Engineer: The target is the bromodomain of ankyrin repeat, bromo and BTB domain-containing protein DDB_G0293800 from Dictyostelium discoideum.

Target sequence: SMNEKNLTFCKGLINGMFKKKTSLAFQRPVDPLAEGIPDYFDVIKHPMDLGTIKGKLDNNGYSTIKDFAADVRLMFENALTYNADSSPVWKHAKTLLNAFDQKFLQN

Starting minibinder: MSKEEKIAKIKALAAEIEAEIAEKRAKSSSKKDSEDLDFYEWILSRSIKGVAVYNLENAEYHLEKLRELLEDIKDD

Folding the sequences together gives this model.
């Protein structure tokens, strides 16, 4: 598992994201039937969301800080892949990913 | 609470949020608020679809978040 310093840093990043209204679409797993997008799992092979990442952090599910960052990027890249670049979800993913990368590089 | 009672509660909450979005839209002139309200309405639509396929946990989660977020939109 990650050391305590890195775990605290990662939890801070995730908690900070949960507080942003632009993260709302990422706070729960995508449910293709509820969202009317039945082809979602044909396009996205490895779903990820903030709730799942938070749960993994709380249960020592990441061996390294790089494994944590990979899940965060996977979550946003899935949204950038599936959604049109004119959609709110795409724009929110792009903004949040850029902010994450800036904060992650500064650690 | 029975499944039927939970569905009715969630539908009532969705109706409250729909009405509040309409009220905030009528009382706010901000472009940022209008864009936020467009997004909240999109989330509301997804939550209603979630009830129809019995994904009640996600629907309730998002509707409660919308209630909180709508408090941040100020009347003009």
């Amino acid at each position: 598992s990650m050391n305590e310093k890195n775990l605290t840093f990662c939890k801070g990043l995730i908690n900070g994201m949960f507080k942003k209204k632009t993260s709302l679409a990422f706070q729960r797993p995508v449910d293709p039937l509820a969202e009317g997008i039945p082809d979602y799992f044909d396009v996205i092979k490895h779903p990820m969301d903030l709730g799942t990442i938070k749960g993994k952090l709380d249960n020592n599910g990441y061996s390294t800080i790089k494994d944590f960052a990979a899940d965060v990027r996977l979550m946003f890249e899935n949204a950038l892949t599936y959604n049109a670049d004119s959609s709110p979800v795409w724009k929110h993913a792009k903004t949040l990913l850029n902010a994450f990368d800036q904060k992650f590089l500064q650690n | 609470m029975s499944k039927e009672e939970k569905i009715a509660k969630i539908k009532a909450l969705a109706a409250e949020i729909e009405a509040e979005i309409a009220e905030k839209r009528a009382k706010s002139s901000s472009k940022k608020d209008s864009e936020d309200l467009d997004f909240y309405e999109w989330i509301l639509s997804r939550s209603i679809k979630g009830v129809a396929v019995y994904n009640l946990e996600n629907a309730e989660y998002h509707l409660e978040k919308l209630r909180e977020l709508l408090e941040d939109i100020k009347d003009d």

Analyst: Every structure here, and every rise, fall or lack of change in affinity, is computed rather than measured.

Engineer: The first step changes the binder's N to L at position 55, in a loop. What happens?

Analyst: Predicted affinity decreases. Neither version can be placed reliably on the target, so contacts offer no explanation. The starting design remains the parent sequence, on which the next step builds.

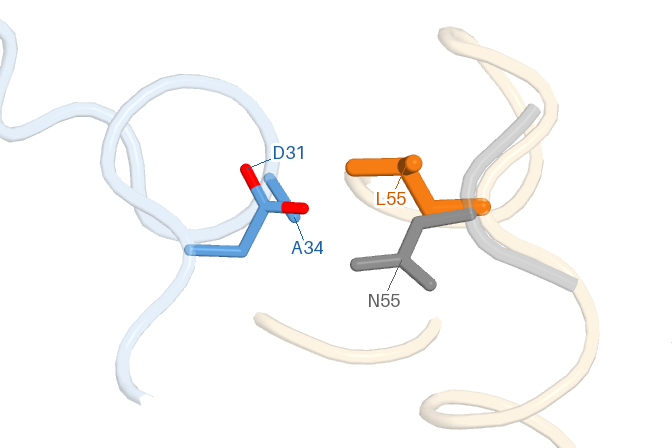
N to L at position 55, with the old side chain gray, the new one orange and target residues D31 and A34 blue. Only one of the repeated predictions is pictured each time, with dashes for its possible hydrogen bonds; the text goes by what most predictions agree on, which may be fewer bonds.

Engineer: What about F to Y at position 39 in helix 2, with H to F at position 62 in helix 3?

Analyst: Predicted affinity increases greatly, and this becomes the parent sequence. A credible binding arrangement emerges: binder Y39 hydrogen-bonds to the backbone of target T22 and A25, and rests against those residues, P88 and H92. Binder F62 lies against target L24 and R28. Tyrosine's hydroxyl allows bonds that phenylalanine cannot make, while F62 offers a less polar surface than histidine, but neither substitution can be credited alone.

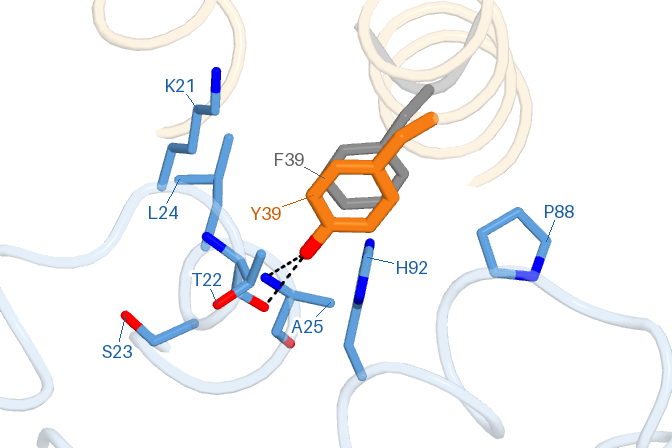
F to Y at position 39, with target residues including T22, A25, P88 and H92.

Engineer: And D to T at position 36, in helix 2?

Analyst: That decreases predicted affinity. Binder D36 lies against target K21 and forms a salt bridge with it, whereas threonine makes no lasting contact. Binder Y39 also loses its hold on target T22. Leaving this patch less covered may be the cost.

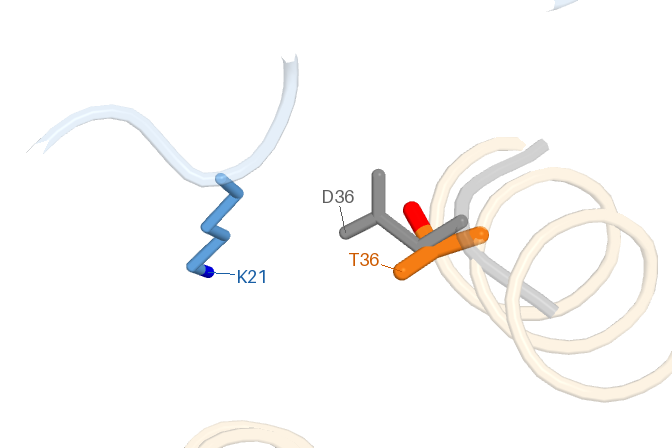
D to T at position 36, with target K21.

Engineer: Suppose we combine D to Q at position 36 with L to H at position 69, in helix 3.

Analyst: Predicted affinity decreases sharply. Glutamine still touches target K21, without the salt bridge. Histidine keeps leucine's contact with K21 and adds target L24, as do binder Y39 and Y40, but Y39 loses target T22. Extra contacts need not mean a better fit, and either substitution could be responsible.

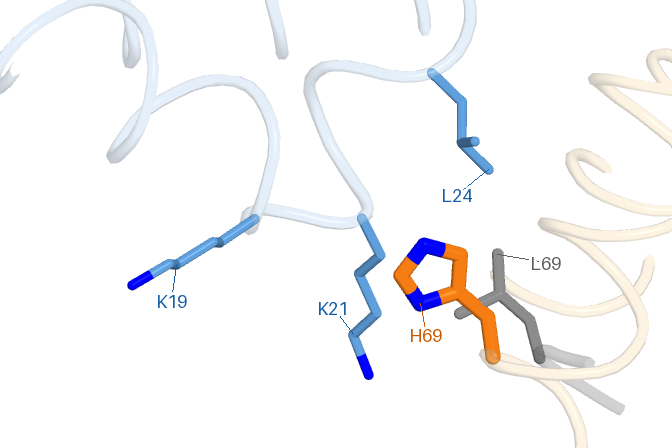
L to H at position 69, with target K19, K21 and L24.

Engineer: How does W to Y at position 42, in helix 2, fare?

Analyst: There is a decrease in predicted affinity. Tryptophan covers target P88 and V89, a nonpolar patch that the smaller tyrosine apparently cannot reach consistently. Hydrogen bonds from binder Y39 to target T22 and from binder N58 to target P29 also disappear.

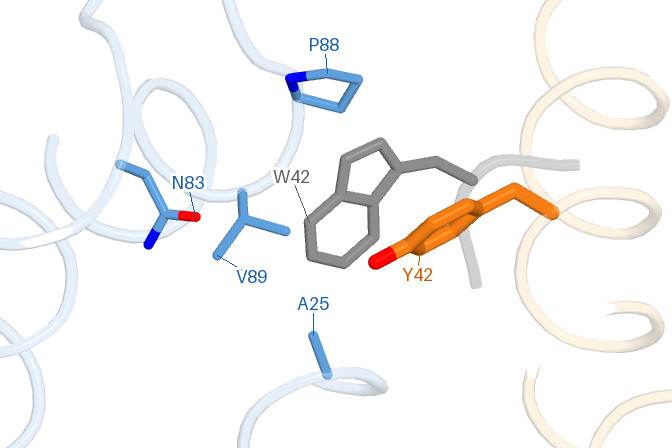
W to Y at position 42, with target A25, N83, P88 and V89.

Engineer: What does Y to E at position 61, in helix 3, do?

Analyst: It greatly decreases predicted affinity. Tyrosine hydrogen-bonds to target Q27 and lies along Q27 and R28. With glutamate, the binder has no dependable placement, suggesting that a negative charge near arginine is no replacement for the ring and its hydroxyl.

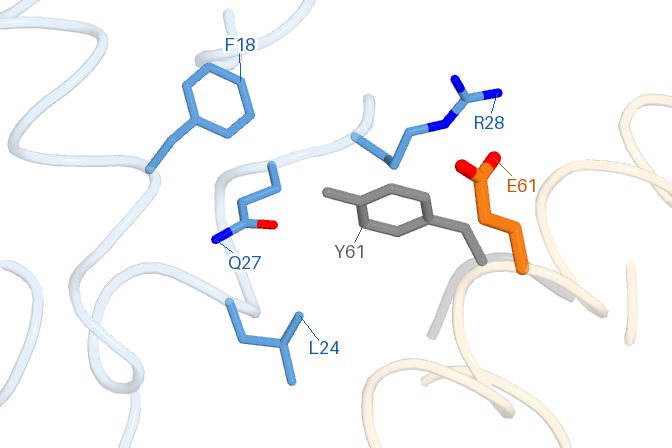
Y to E at position 61, overlaid on the parent's pose, with target F18, L24, Q27 and R28.

Engineer: Next is V to I at position 51, in helix 2.

Analyst: Predicted affinity decreases. Valine grazes target A34, while isoleucine has no persistent contact. Binder K49 picks up A34, but binder Y39 loses target T22 and P88. The added bulk may shift how the helix sits.

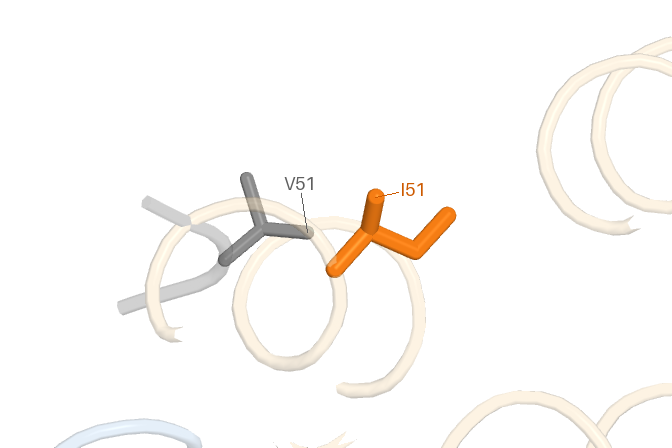
V to I at position 51, with no target residue near enough to draw.

Engineer: And E to R at position 60, in helix 3?

Analyst: The charge reversal decreases predicted affinity. Neither side chain consistently touches the target, so the effect seems indirect. The salt bridge between binder E57 and target R28 disappears, perhaps disturbed by the added positive charge, and binder Y39 no longer rests on target T22.

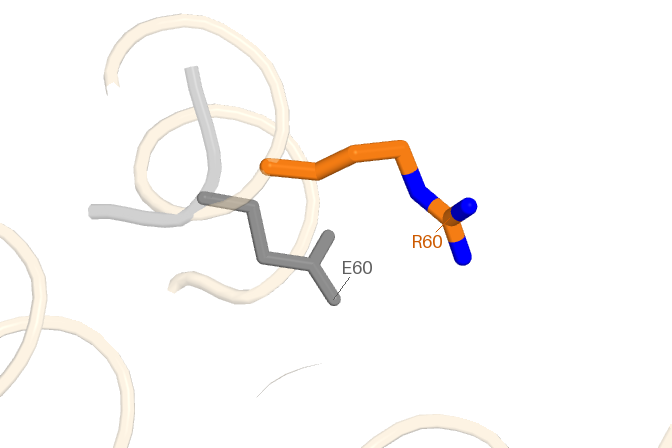
E to R at position 60, with no target residue within drawing range.

Engineer: What about R to S at position 46, in helix 2, plus Y to H at loop position 54?

Analyst: A large decrease in predicted affinity follows. Arginine forms a salt bridge with target E35 and stretches along E35 and I37, whereas the short serine only brushes target A34 and E35. Histidine gives up tyrosine's contact with target L33, and binder Y39 again loses target T22. This step cannot separate the costs of the two substitutions.

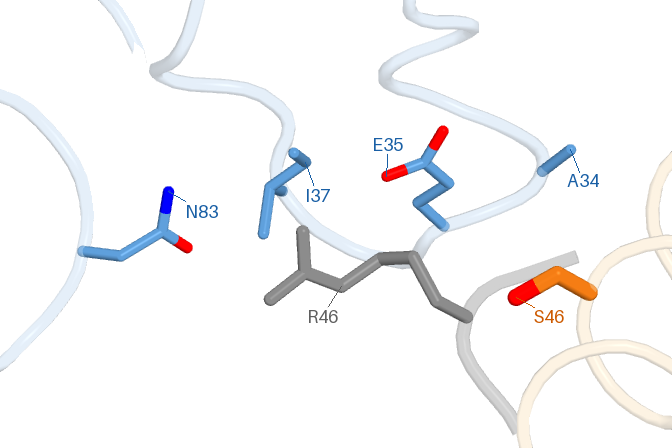
R to S at position 46, with target A34, E35, I37 and N83.

Engineer: Now take Y to H at position 39 with Y to M at position 54.

Analyst: Predicted affinity decreases steeply, and the binding arrangement becomes uncertain. The pair removes the tyrosine bonded to the backbone of target T22 and A25, and the one touching target L33. Losing the well-connected binder Y39 is a plausible cause, though it is not isolated here.

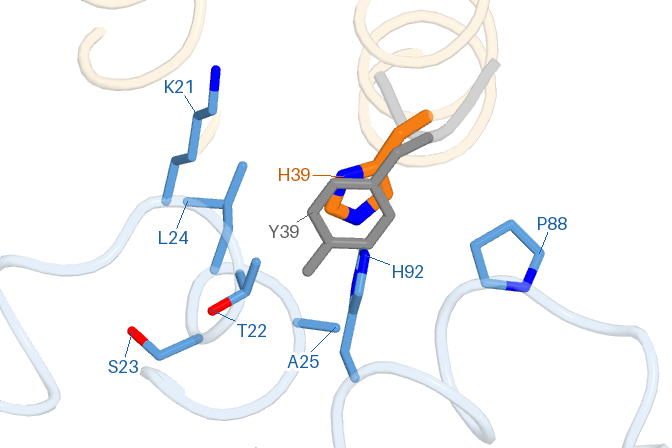
Y to H at position 39, with target residues including T22, A25, P88 and H92.

Engineer: What happens with N to V at position 55?

Analyst: Predicted affinity decreases greatly. Asparagine only skims target D31, yet the valine version cannot be positioned with confidence. That light contact hardly explains the loss. Since leucine is also unfavorable in the starting design, the loop may need asparagine's polarity or the backbone shapes it permits.

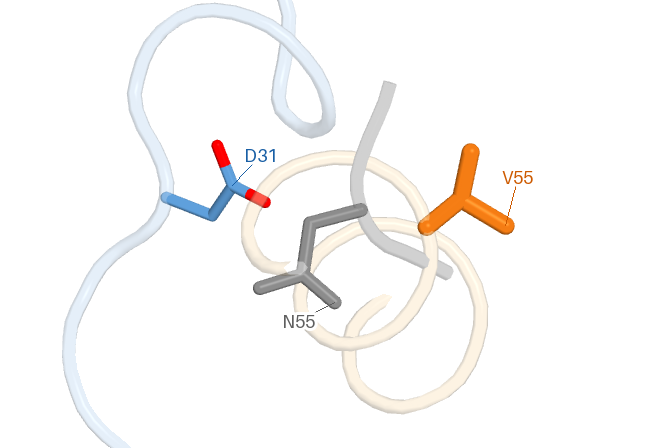
N to V at position 55, overlaid on the parent's pose, with target D31.

Engineer: And G to N at position 50, in helix 2?

Analyst: This step decreases predicted affinity. Glycine just reaches target A34, while asparagine sits against it, makes a backbone-to-backbone hydrogen bond with it and bonds to the backbone of target L33. Those gains do not explain the result, although binder Y39 does lose its packing against target T22.

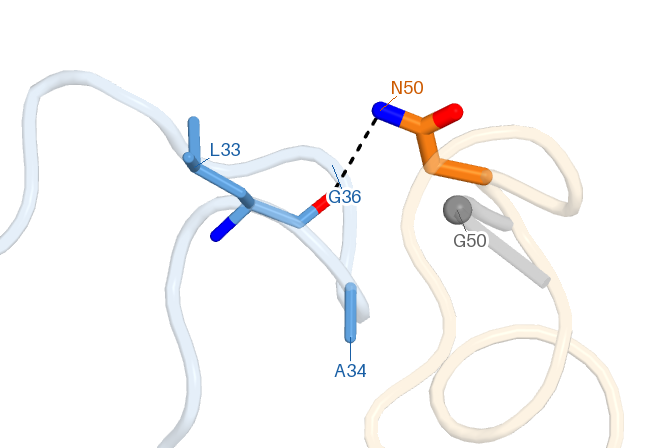
G to N at position 50, with target L33, A34 and G36.

Engineer: How about K to E at position 32 and E to D at position 35, both in helix 2?

Analyst: Predicted affinity is essentially unchanged, so the parent sequence still carries only Y39 and F62 as substitutions. Binder K32 puts a like charge near target K21, and glutamate turns that into a salt bridge. Binder position 35 has no stable contact either way. Competition from water may limit what the new charge pair is worth, or the substitutions may offset each other.

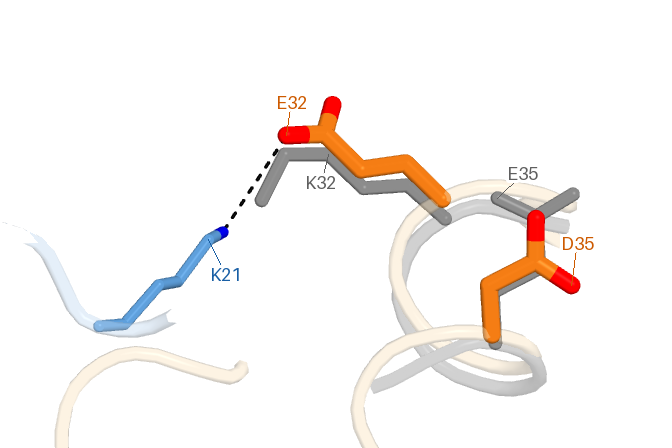
K to E at position 32 and E to D at position 35, with target K21.

Engineer: What does D to Y at position 36 give?

Analyst: An increase in predicted affinity, and Y36 joins the parent sequence. Tyrosine gives up aspartate's salt bridge but still lies against target K21. Binder D72 now forms a salt bridge with that lysine, and binder K32 no longer crowds its charge. A broad ring may cover the lysine's hydrocarbon stem better than threonine or glutamine, neither of which brings D72 into contact.

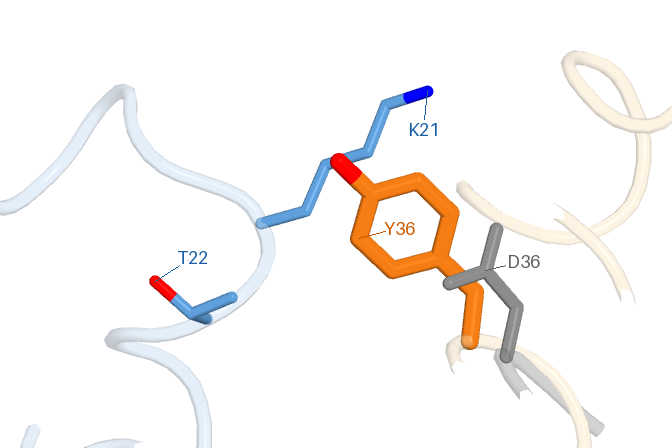
D to Y at position 36, with target K21 and T22.

Engineer: And N to P at position 58, in helix 3?

Analyst: Predicted affinity increases, and proline is carried forward. Asparagine touches target R28 and hydrogen-bonds to it and to the backbone of target P29. Proline only lightly meets target R28, D31 and A34, so contacts do not account for the gain. Its rigid ring may suit the first turn of the helix.

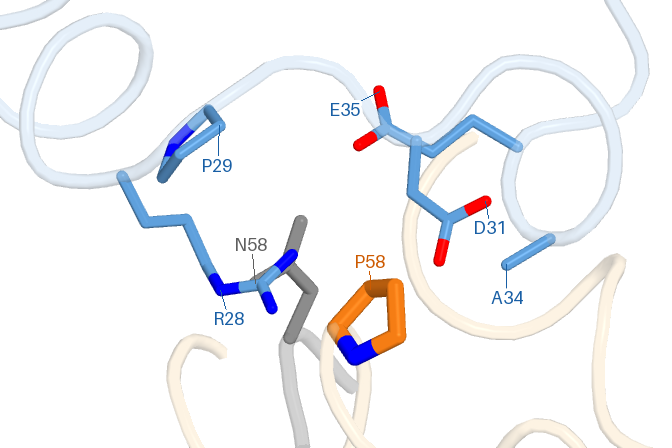
N to P at position 58, with target R28, P29, D31, A34 and E35.

Engineer: What about Y to K at position 61?

Analyst: Predicted affinity decreases sharply, so tyrosine stays. Its hydrogen bond to target Q27 and packing along Q27 and R28 give way to an unreliable arrangement. Lysine might repel R28, but glutamate also fares badly, making the loss of tyrosine the likelier common cause.

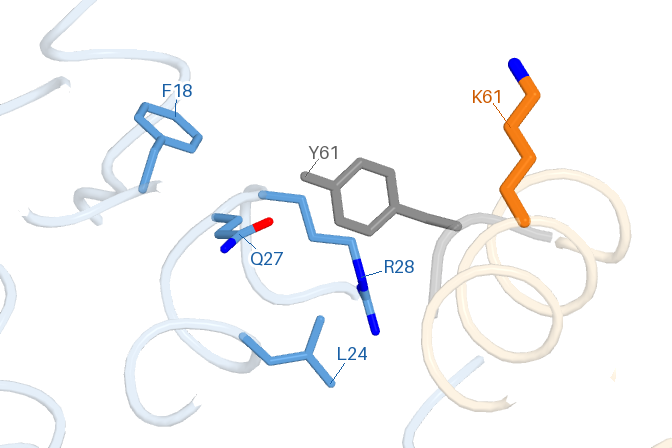
Y to K at position 61, overlaid on the parent's pose, with target F18, L24, Q27 and R28.

Engineer: And E to D at position 57, in helix 3?

Analyst: Predicted affinity increases, and the substitution is kept. Glutamate forms a salt bridge with target R28, which the shorter aspartate scarcely reaches, so the contacts leave this gain unexplained. Aspartate often stabilizes the start of a helix and may do so here.

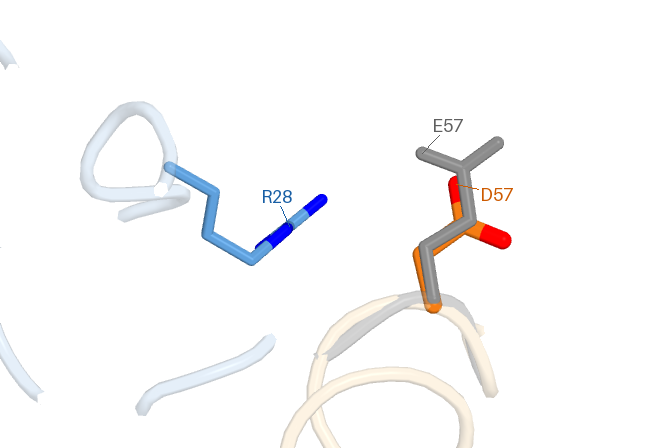
E to D at position 57, with target R28.

Engineer: Which design comes out best overall?

Analyst: The one carrying Y36, Y39, D57, P58 and F62. Its predicted affinity is far above that of the starting design, and its interface is modelled with confidence.

Final sequence: MSKEEKIAKIKALAAEIEAEIAEKRAKSSSKKDSEYLDYYEWILSRSIKGVAVYNLDPAEYFLEKLRELLEDIKDD

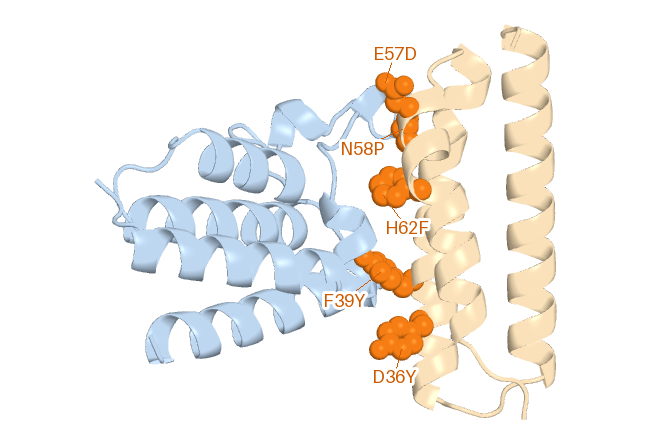
The whole final complex, with the target pale blue, the binder pale orange and side chains that differ from the start as orange spheres.

Engineer: So what does this target want from a binder?

Analyst: The predictions favor aromatic side chains along two binder helices. On helix 2, Y39 bonds to the backbone of target T22, L24 and A25, Y36 covers target K21 and T22, and W42 reaches target P88 and V89. On helix 3, Y61 engages target Q27 and R28, while F62 joins binder I43, K65 and L66 around target L24. Salt bridges link binder R46 to target E35 and binder D72 to target K21, though neither they nor F62 are tested alone.

The predictions also favor keeping binder G50, V51, N55 and E60, with aspartate and proline at 57 and 58. They disfavor a charge at 61, a smaller ring at 42, threonine at 36 and branched nonpolar side chains at 55. Many unfavorable substitutions loosen binder Y39 from target T22, and an added hydrogen bond or salt bridge does not by itself ensure higher predicted affinity.